# Fitting an antibody to a helix and loop of arsenate reductase

A threonine sits in a short loop between a helix and a strand of Pseudonocardia arsenate reductase. That residue and its surroundings are the target of the antibody variable fragment examined here. All the structures and binding effects described come from computation, and none has been measured in a laboratory.

The target sequence: MGSGCDDPYVDDVTIWHNPRCSKSRGALQLLTEAGVTPTVVRYLETPPTRVELEDVLRKLGTDDPRAIIRTGEKAYRERGLAEADRDTLLDALVEEPSLIERPIVQAGDRAVVGRPPEKVRELLD

The starting antibody: VH: EVQLVQSGAEVKKPGASVKVSCKASGYDLDYAIFHWVRQAPGQGLEWIGGIVFTSGKTVYRRKFQGRVTMTADTSTSTVYMELSSLRSEDTAVYYCARYDVLDGDWVWGQGTLVTVSS VL: DVQVTQSPSSLSASVGDRVTITCRSSQSLLQYSGINALSWYLHKPGKAPQLLIYEASKRASGVPDRFSGSGSGTDFTLTISSLQPEDFATYYCMQPWLMRLTFGQGTKVEIK

Here is the predicted structure of the unmutated complex.
Amino acid sequence: MGSGCDDPYVDDVTIWHNPRCSKSRGALQLLTEAGVTPTVVRYLETPPTRVELEDVLRKLGTDDPRAIIRTGEKAYRERGLAEADRDTLLDALVEEPSLIERPIVQAGDRAVVGRPPEKVRELLD
Amino acid sequence: EVQLVQSGAEVKKPGASVKVSCKASGYDLDYAIFHWVRQAPGQGLEWIGGIVFTSGKTVYRRKFQGRVTMTADTSTSTVYMELSSLRSEDTAVYYCARYDVLDGDWVWGQGTLVTVSS
Amino acid sequence: DVQVTQSPSSLSASVGDRVTITCRSSQSLLQYSGINALSWYLHKPGKAPQLLIYEASKRASGVPDRFSGSGSGTDFTLTISSLQPEDFATYYCMQPWLMRLTFGQGTKVEIK
């Protein structure tokens, strides 16, 4: 449906949030200041599924899971992920959600990694 | 413990204005959105508008646009709602409510009775 | 603007009865994330409104399990499985889309 007249879904914003991360807190604050009330997903408590991870990559415009991986994490080195293929990377993110870069912010068909937090403004037109 | 304490009851004449305060305590307001909701006698709950505490951005119900002003004072952790050109049908209990975007939590004030009579 | 309409406007029931209240939205409240942005509130005169159900089906903290919510898209239901004396009140559905709150007109639940 190209027009917005009969869209059956309410457009929303979702943030994959870590309250211990300053960038994640900053992004949530910017969304709040813009009057956006996102769905806050605490992904360390409610880990994303493989389908949800692939959907984020699609919205980011990439096939490469490293776009959403914290490559400086110990688990990244210990699992040998620098040389891993796509399926192995996605499996690692499902198994170890602490590897997921944060915050990930989604709005409709678009997403950004909020680093720096100000990138969330790109989703607000 | 998070609390919202509203200012006391008001009696006003038609054509006057009223300003109701809502003071928050015991909570970080970085993600707070405050809403004002009223209930007139024999009526349901009616949303008036909302304000983002940190930025002061407001959204008003169309019915109240032009008569309502909401403000936030970050230094005192207080939000205000001012309603002007009062009419008898504005007689109601006015509630403030705080929504926290981070936790999804709501906290409600105790309500403020505003009576508009000649 | 999104409108929500409740049915019935009032009902009479006895302690122990199963009570069902419906809410219809003028447009879908199903978000892209799969979450329905609809809440149910209980309100008694002289008291602040009390959140019962959020995201259509999730009970708020401290709310007894006799309260349940269901539905998706435009049609939602609040069910009280066994009405208790403290449940005589007015119930509202509410949607918080785009920082705007819309309350249904309310359903008054009275003792028979």
């Amino acid at each position: 449906m190209g027009s917005g007249c009969d869209d059956p879904y309410v457009d929303d914003v979702t943030i994959w949030h870590n309250p211990r991360c300053s960038k994640s807190r900053g992004a949530l604050q910017l969304l709040t200041e813009a009057g956006v009330t996102p769905t806050v997903v605490r992904y360390l408590e409610t880990p994303p599924t493989r389908v949800e991870l692939e959907d984020v990559l699609r919205k980011l415009g990439t096939d490469d899971p490293r776009a959403i991986i914290r490559t400086g994490e110990k688990a990244y080195r210990e699992r040998g992920l620098a040389e891993a293929d796509r399926d192995t990377l996605l499996d690692a993110l499902v198994e170890e959600p602490s590897l997921i870069e944060r915050p990930i912010v989604q709005a409709g068909d678009r997403a950004v990694v909020g680093r720096p937090p100000e990138k969330v403004r790109e989703l607000l037109d | 413990e998070v609390q919202l304490v509203q200012s006391g009851a008001e009696v006003k004449k038609p054509g006057a204005s009223v300003k109701v305060s809502c003071k928050a305590s015991g909570y970080d307001l970085d993600y707070a959105i405050f809403h004002w909701v009223r209930q007139a006698p024999g009526q349901g709950l009616e949303w008036i508008g909302g304000i983002v505490f940190t930025s002061g951005k407001t959204v008003y119900r169309r019915k109240f646009q032009g008569r309502v002003t909401m403000t936030a004072d970050t230094s005192t952790s207080t939000v205000y709602m001012e309603l002007s050109s009062l009419r008898s049908e504005d007689t109601a209990v006015y509630y403030c409510a705080r929504y926290d975007v981070l936790d999804g939590d709501w906290v409600w004030g105790q309500g403020t009775l505003v009576t508009v009579s000649s | 603007d999104v409108q929500v309409t409740q049915s019935p406007s009032s009902l009479s029931a006895s302690v122990g009865d199963r009570v069902t209240i419906t809410c219809r939205s003028s447009q879908s409240l199903l978000q892209y994330s799969g979450i329905n942005a609809l809440s149910w509130y209980l309100h008694k005169p002289g008291k602040a409104p009390q959140l019962l159900i959020y995201e259509a089906s999730k009970r708020a903290s401290g709310v007894p399990d006799r309260f349940s919510g269901s539905g998706s898209g435009t049609d939602f239901t609040l069910t009280i499985s066994s009405l208790q004396p403290e449940d005589f009140a007015t119930y509202y559905c509410m949607q918080p889309w785009l920082m705007r709150l819309t309350f249904g007109q309310g359903t008054k639940v009275e003792i028979k």

Residues are numbered sequentially along each chain, without an antibody numbering scheme. The threonine is target T37, and heavy Y99 and V101 rest against it. The heavy chain also covers the target helix from R25 to A34, while the light chain reaches target D12. Each design is compared with the parent sequence, meaning the best-ranked sequence up to that point.

## Around the threonine loop

What does light L98G do in CDR-L3? Computed binding goes up sharply. The leucine has no stable contact with the target, whereas the glycine backbone hydrogen-bonds to target T37. Light Q31 and S33 also pick up contacts with target T39. Removing an idle hydrophobic side chain may let the loop settle into polar interactions. The mutation joins the parent sequence.

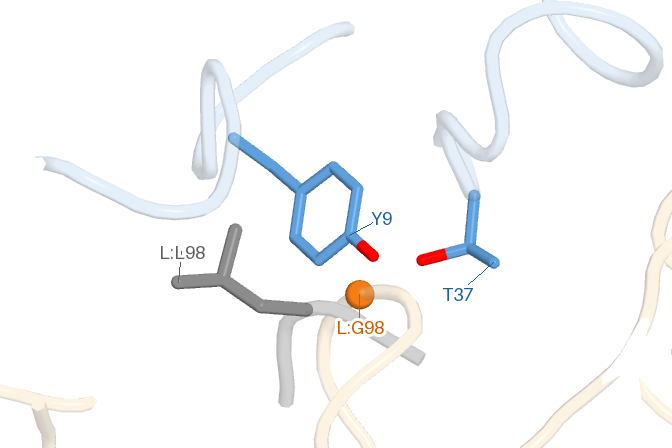
Light L98G, with the old side chain in gray, the new residue in orange and target Y9 and T37 in blue. Each close-up shows one of several predicted models, with close polar atoms joined by dashes; the discussion ignores those that don't recur across predictions.

How does heavy I33V fare in CDR-H1? It ranks far worse and is dropped. Both side chains only graze target T37, and heavy K57 even gains a contact with target G35. The contacts do not explain why losing one carbon costs so much.

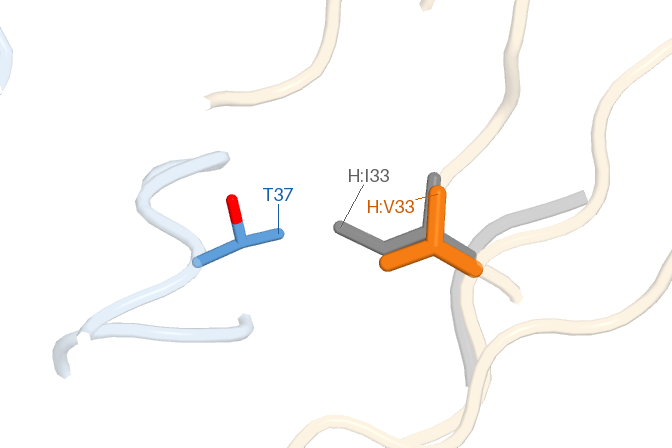
Heavy I33V beside target T37.

What about heavy V59W in CDR-H2? The predicted effect is strongly negative, so valine stays. Neither residue holds a steady target contact, but light S33 loses its packing against target T39. The bulky ring may disturb the interface indirectly.

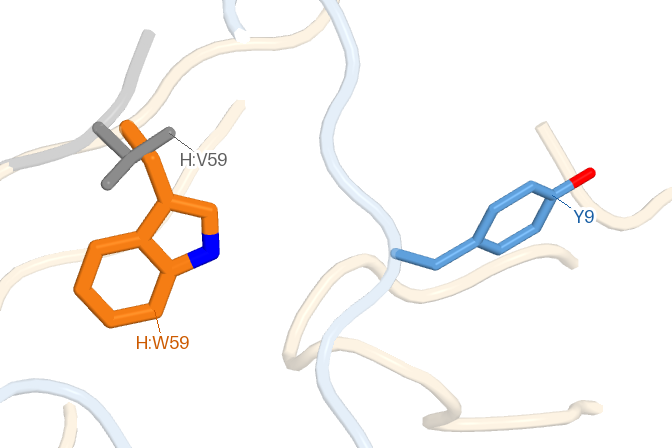
Heavy V59W with target Y9.

## The helix and the turn beyond it

Does heavy D30T in CDR-H1 make a difference? It is predicted to improve binding greatly. The aspartate only brushes target T32, while the threonine packs against target Q29, and heavy K57 gains contact with target G35. A neutral side chain probably suits a helix that carries the acidic target E33. This design becomes the parent sequence.

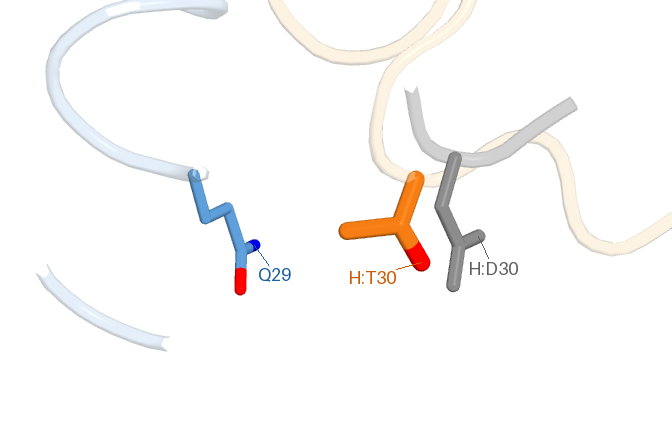
Heavy D30T beside target Q29.

What follows from light M99Y in CDR-L3? Computed binding goes down steeply, and methionine is kept. Either residue lies against target G35, but with tyrosine, heavy K57 loses that same glycine and light Y32 loses target G108. A flexible chain may fit this turn more easily than a rigid ring.

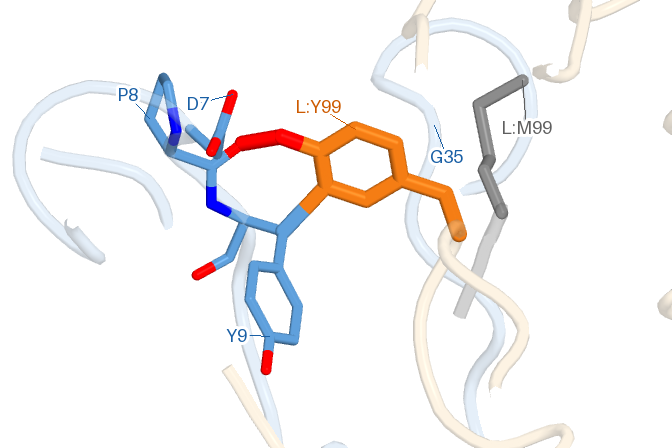
Light M99Y with target D7, P8, Y9 and G35.

## The first CDR of each chain

How do light Q31K and Y32S perform together in CDR-L1? The design ranks better, and both mutations enter the parent sequence. Light Q31 packs against target D12 and hydrogen-bonds to target T39, whereas the lysine only skims them. The serine gives up the tyrosine's packing on target D12 and G108, but keeps the backbone hydrogen bond to D12 and adds one from its side chain. A small hydroxyl and a nearby positive charge plausibly suit this acidic patch, though neither mutation can be credited alone.

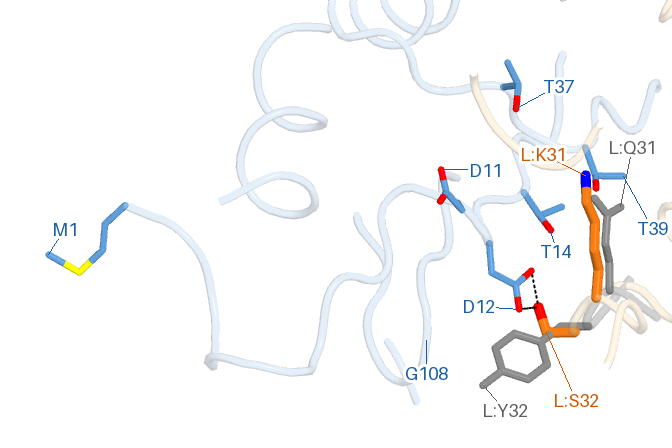
Light Q31K and Y32S with target residues including D11, D12, T37, T39 and G108.

What happens with heavy I33E? It is predicted to be highly damaging and is set aside. Glutamate turns a glancing contact with target T37 into a hydrogen bond. However, heavy V101 and light G98 lose their interactions with that threonine, and light W97 loses its bond to the target D11 backbone. Since valine also fares badly, the position may depend on isoleucine's particular hydrophobic shape to support neighboring loops.

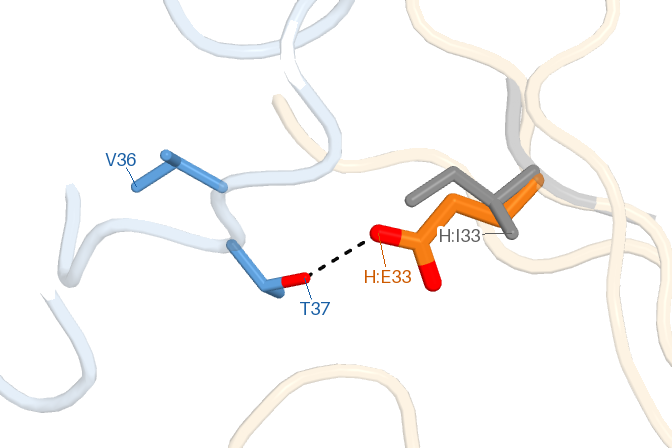
Heavy I33E beside target V36 and T37.

Where does heavy Y31Q land? It ranks worse, so tyrosine remains. The ring lies across target L28 and Q29. Glutamine keeps L28 and hydrogen-bonds to target T32, but neither it nor heavy T30 now packs against Q29. A broad aromatic face seems to cover this helix better than a slender amide.

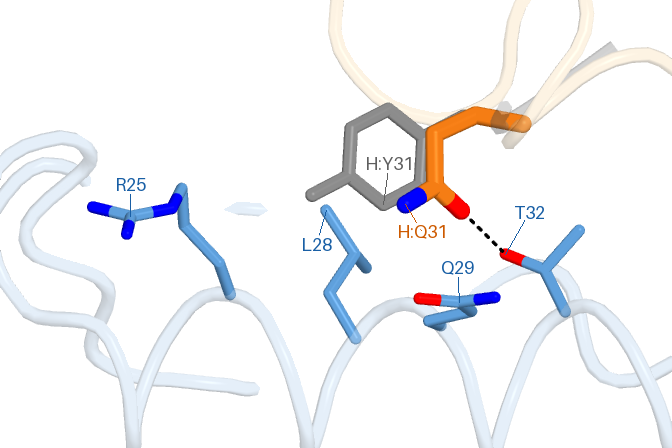
Heavy Y31Q with target R25, L28, Q29 and T32.

## The acidic residues on either side

What comes of pairing heavy S55N with light G98R? Computed binding is essentially unchanged, and the parent sequence stands. Like serine, asparagine packs against target E33 and bonds to its backbone. Arginine exchanges the glycine's bond to target T37 for packing and a salt bridge with target D11. Heavy T54 and light K31 also gain hydrogen bonds, to target E33 and T39 respectively. The gains and the loss may cancel.

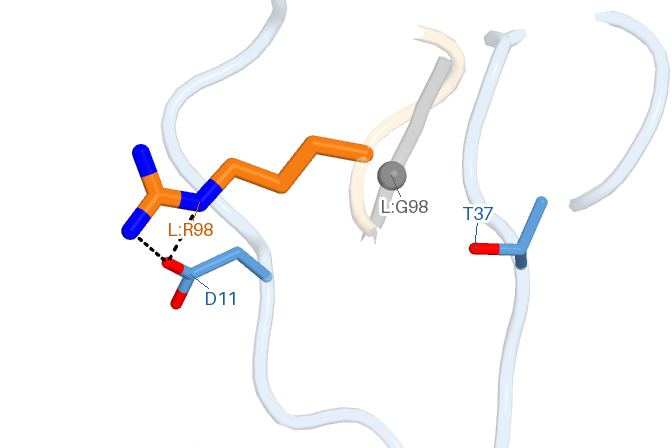
Light G98R with target D11 and T37.

How much does light W97L matter in CDR-L3? It is predicted to be tolerated, without earning a place in the parent sequence. Tryptophan packs against target D11 and D12 and bonds to the D11 backbone, while leucine hardly reaches D11. Those contacts apparently contribute little overall.

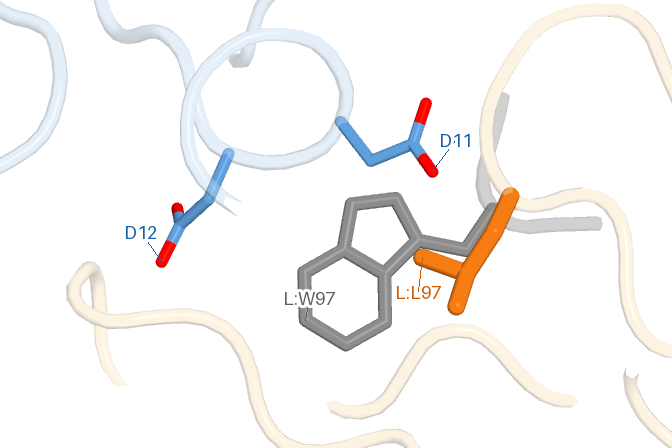
Light W97L beside target D11 and D12.

And heavy K57V in CDR-H2? It ranks about level, so lysine stays. Packing against target A34 and G35 gives way to faint contact with target P8 and E33, suggesting that neither the length nor the charge is essential here.

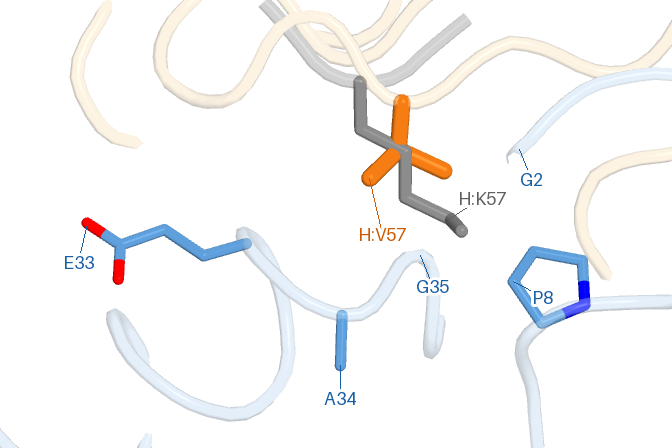
Heavy K57V with target G2, P8, E33, A34 and G35.

## Across the strand, helix and loops

What does heavy L102T do in CDR-H3? The predicted effect is neutral, and leucine is retained. Both residues rest on target L28. The threonine's backbone gains a hydrogen bond to target R42 as heavy D103 loses its salt bridge there, perhaps an even trade.

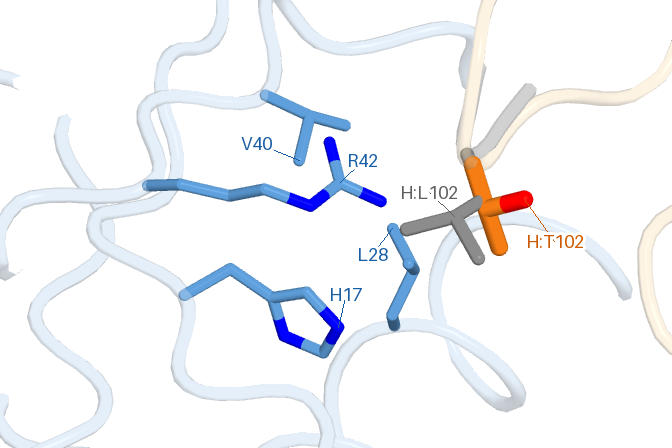
Heavy L102T with target H17, L28, V40 and R42.

How does the interface respond to heavy V52H in CDR-H2? The mutation is predicted to impair binding severely and is discarded. Histidine keeps the valine's packing on target T32 and E33 and adds a hydrogen bond to T32, but the antibody shifts on the target. Light K31 gains contact with target D12, while light S33 loses target T39 and light W97 loses its D11 bond and D12 packing. The larger ring probably pushes the whole fragment out of position.

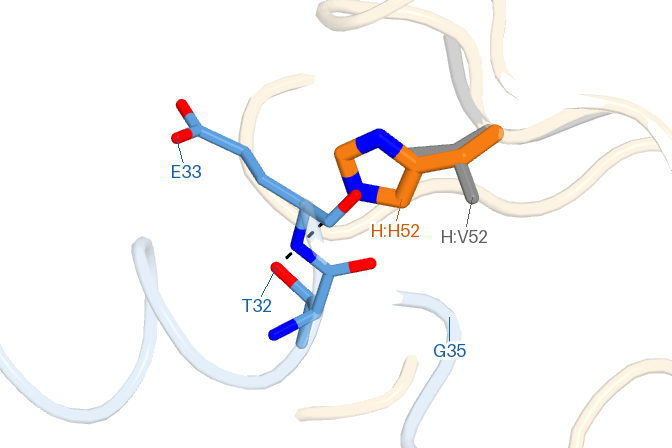
Heavy V52H beside target T32, E33 and G35.

What if the mutation is light W97H? Computed binding holds steady, and tryptophan stays. Histidine still packs against and hydrogen-bonds to target D11, and light K31 takes up packing on target D12. Together with the leucine result, this suggests a permissive position.

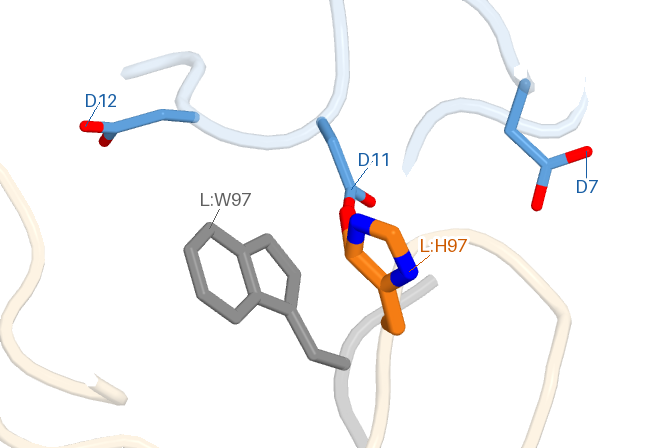
Light W97H with target D7, D11 and D12.

## CDR-H3 and its neighbors

What is the effect of heavy Y99Q with heavy D103R? The pair ranks about the same as the parent sequence and is not adopted. The tyrosine's packing on target T37 and the aspartate's salt bridge to target R42 both fade to marginal contacts. Reversing a charge beside an arginine might be expected to hurt, and the contacts do not explain why it passes.

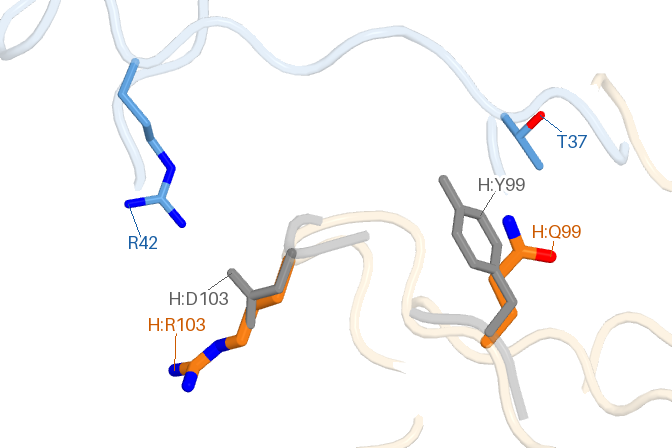
Heavy Y99Q and D103R with target T37 and R42.

How about heavy V52P combined with heavy D103R? This pair is predicted to be tolerated, leaving the parent sequence as it is. Proline keeps target E33, heavy I33 takes over packing on target T32, and heavy T54 bonds to E33. The salt bridge to target R42 disappears, as does heavy K57's contact with target A34. Proline may be compact enough to fit where histidine does not.

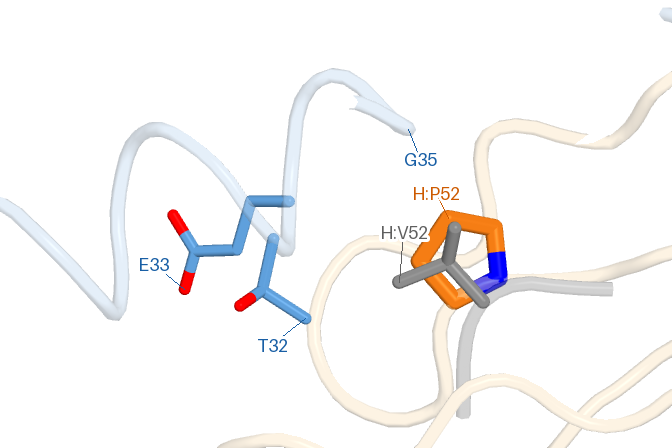
Heavy V52P beside target T32, E33 and G35.

What do heavy Y99S and V101T do together? Computed binding goes down, and neither is kept. Serine loses the tyrosine's contact with target T37. Threonine retains T37 but trades the valine's contact with target P38 for packing and a hydrogen bond at target T32. The antibody shifts, with heavy K57 and light K31 gaining contacts and heavy D103 losing its salt bridge. Reduced hydrophobic cover over the loop may be responsible, but the two mutations cannot be separated.

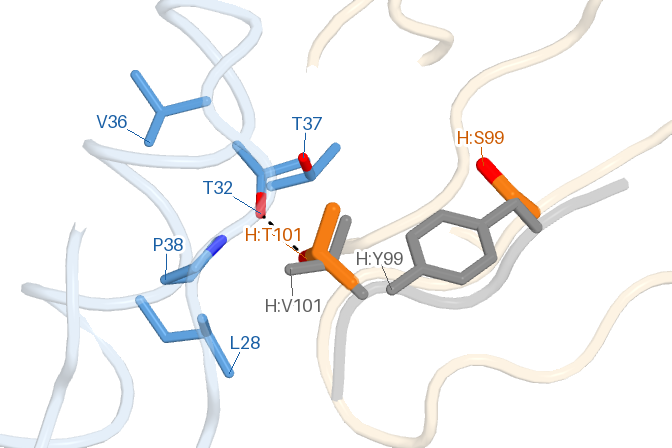
Heavy Y99S and V101T with target L28, T32, V36, T37 and P38.

## The whole interface

The best design carries heavy D30T and light Q31K, Y32S and L98G. It ranks far better than the starting antibody, and its interface is predicted with confidence.

Its sequence: VH: EVQLVQSGAEVKKPGASVKVSCKASGYDLTYAIFHWVRQAPGQGLEWIGGIVFTSGKTVYRRKFQGRVTMTADTSTSTVYMELSSLRSEDTAVYYCARYDVLDGDWVWGQGTLVTVSS VL: DVQVTQSPSSLSASVGDRVTITCRSSQSLLKSSGINALSWYLHKPGKAPQLLIYEASKRASGVPDRFSGSGSGTDFTLTISSLQPEDFATYYCMQPWGMRLTFGQGTKVEIK

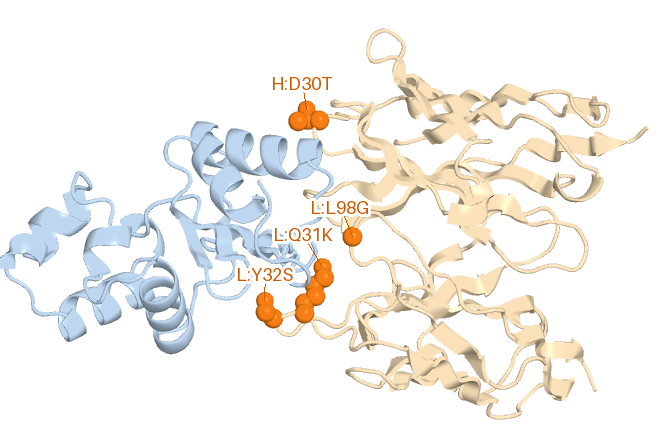
The final complex, with the target in pale blue, the antibody in pale orange and side chains that differ from the start as orange spheres.

On the target helix, the predictions favor neutral packing: threonine at heavy 30, tyrosine at heavy 31 and a compact residue at heavy 52. Around target G35 to P38, they favor isoleucine at heavy 33, flexible methionine at light 99 and glycine at light 98, whose backbone bonds to target T37. Arginine also passes at light 98, at least alongside heavy S55N. Near target D12, they prefer lysine and serine together at light 31 and 32.

Light 97 and heavy 57 and 102 leave room for variation, and the salt bridge to target R42 appears dispensable. The predictions argue against leucine at light 98, against new aromatic rings at heavy 52, heavy 59 or light 99, and against making heavy 99 and 101 both small and polar. They also give little reward for a new hydrogen bond that comes at the expense of the surrounding packing.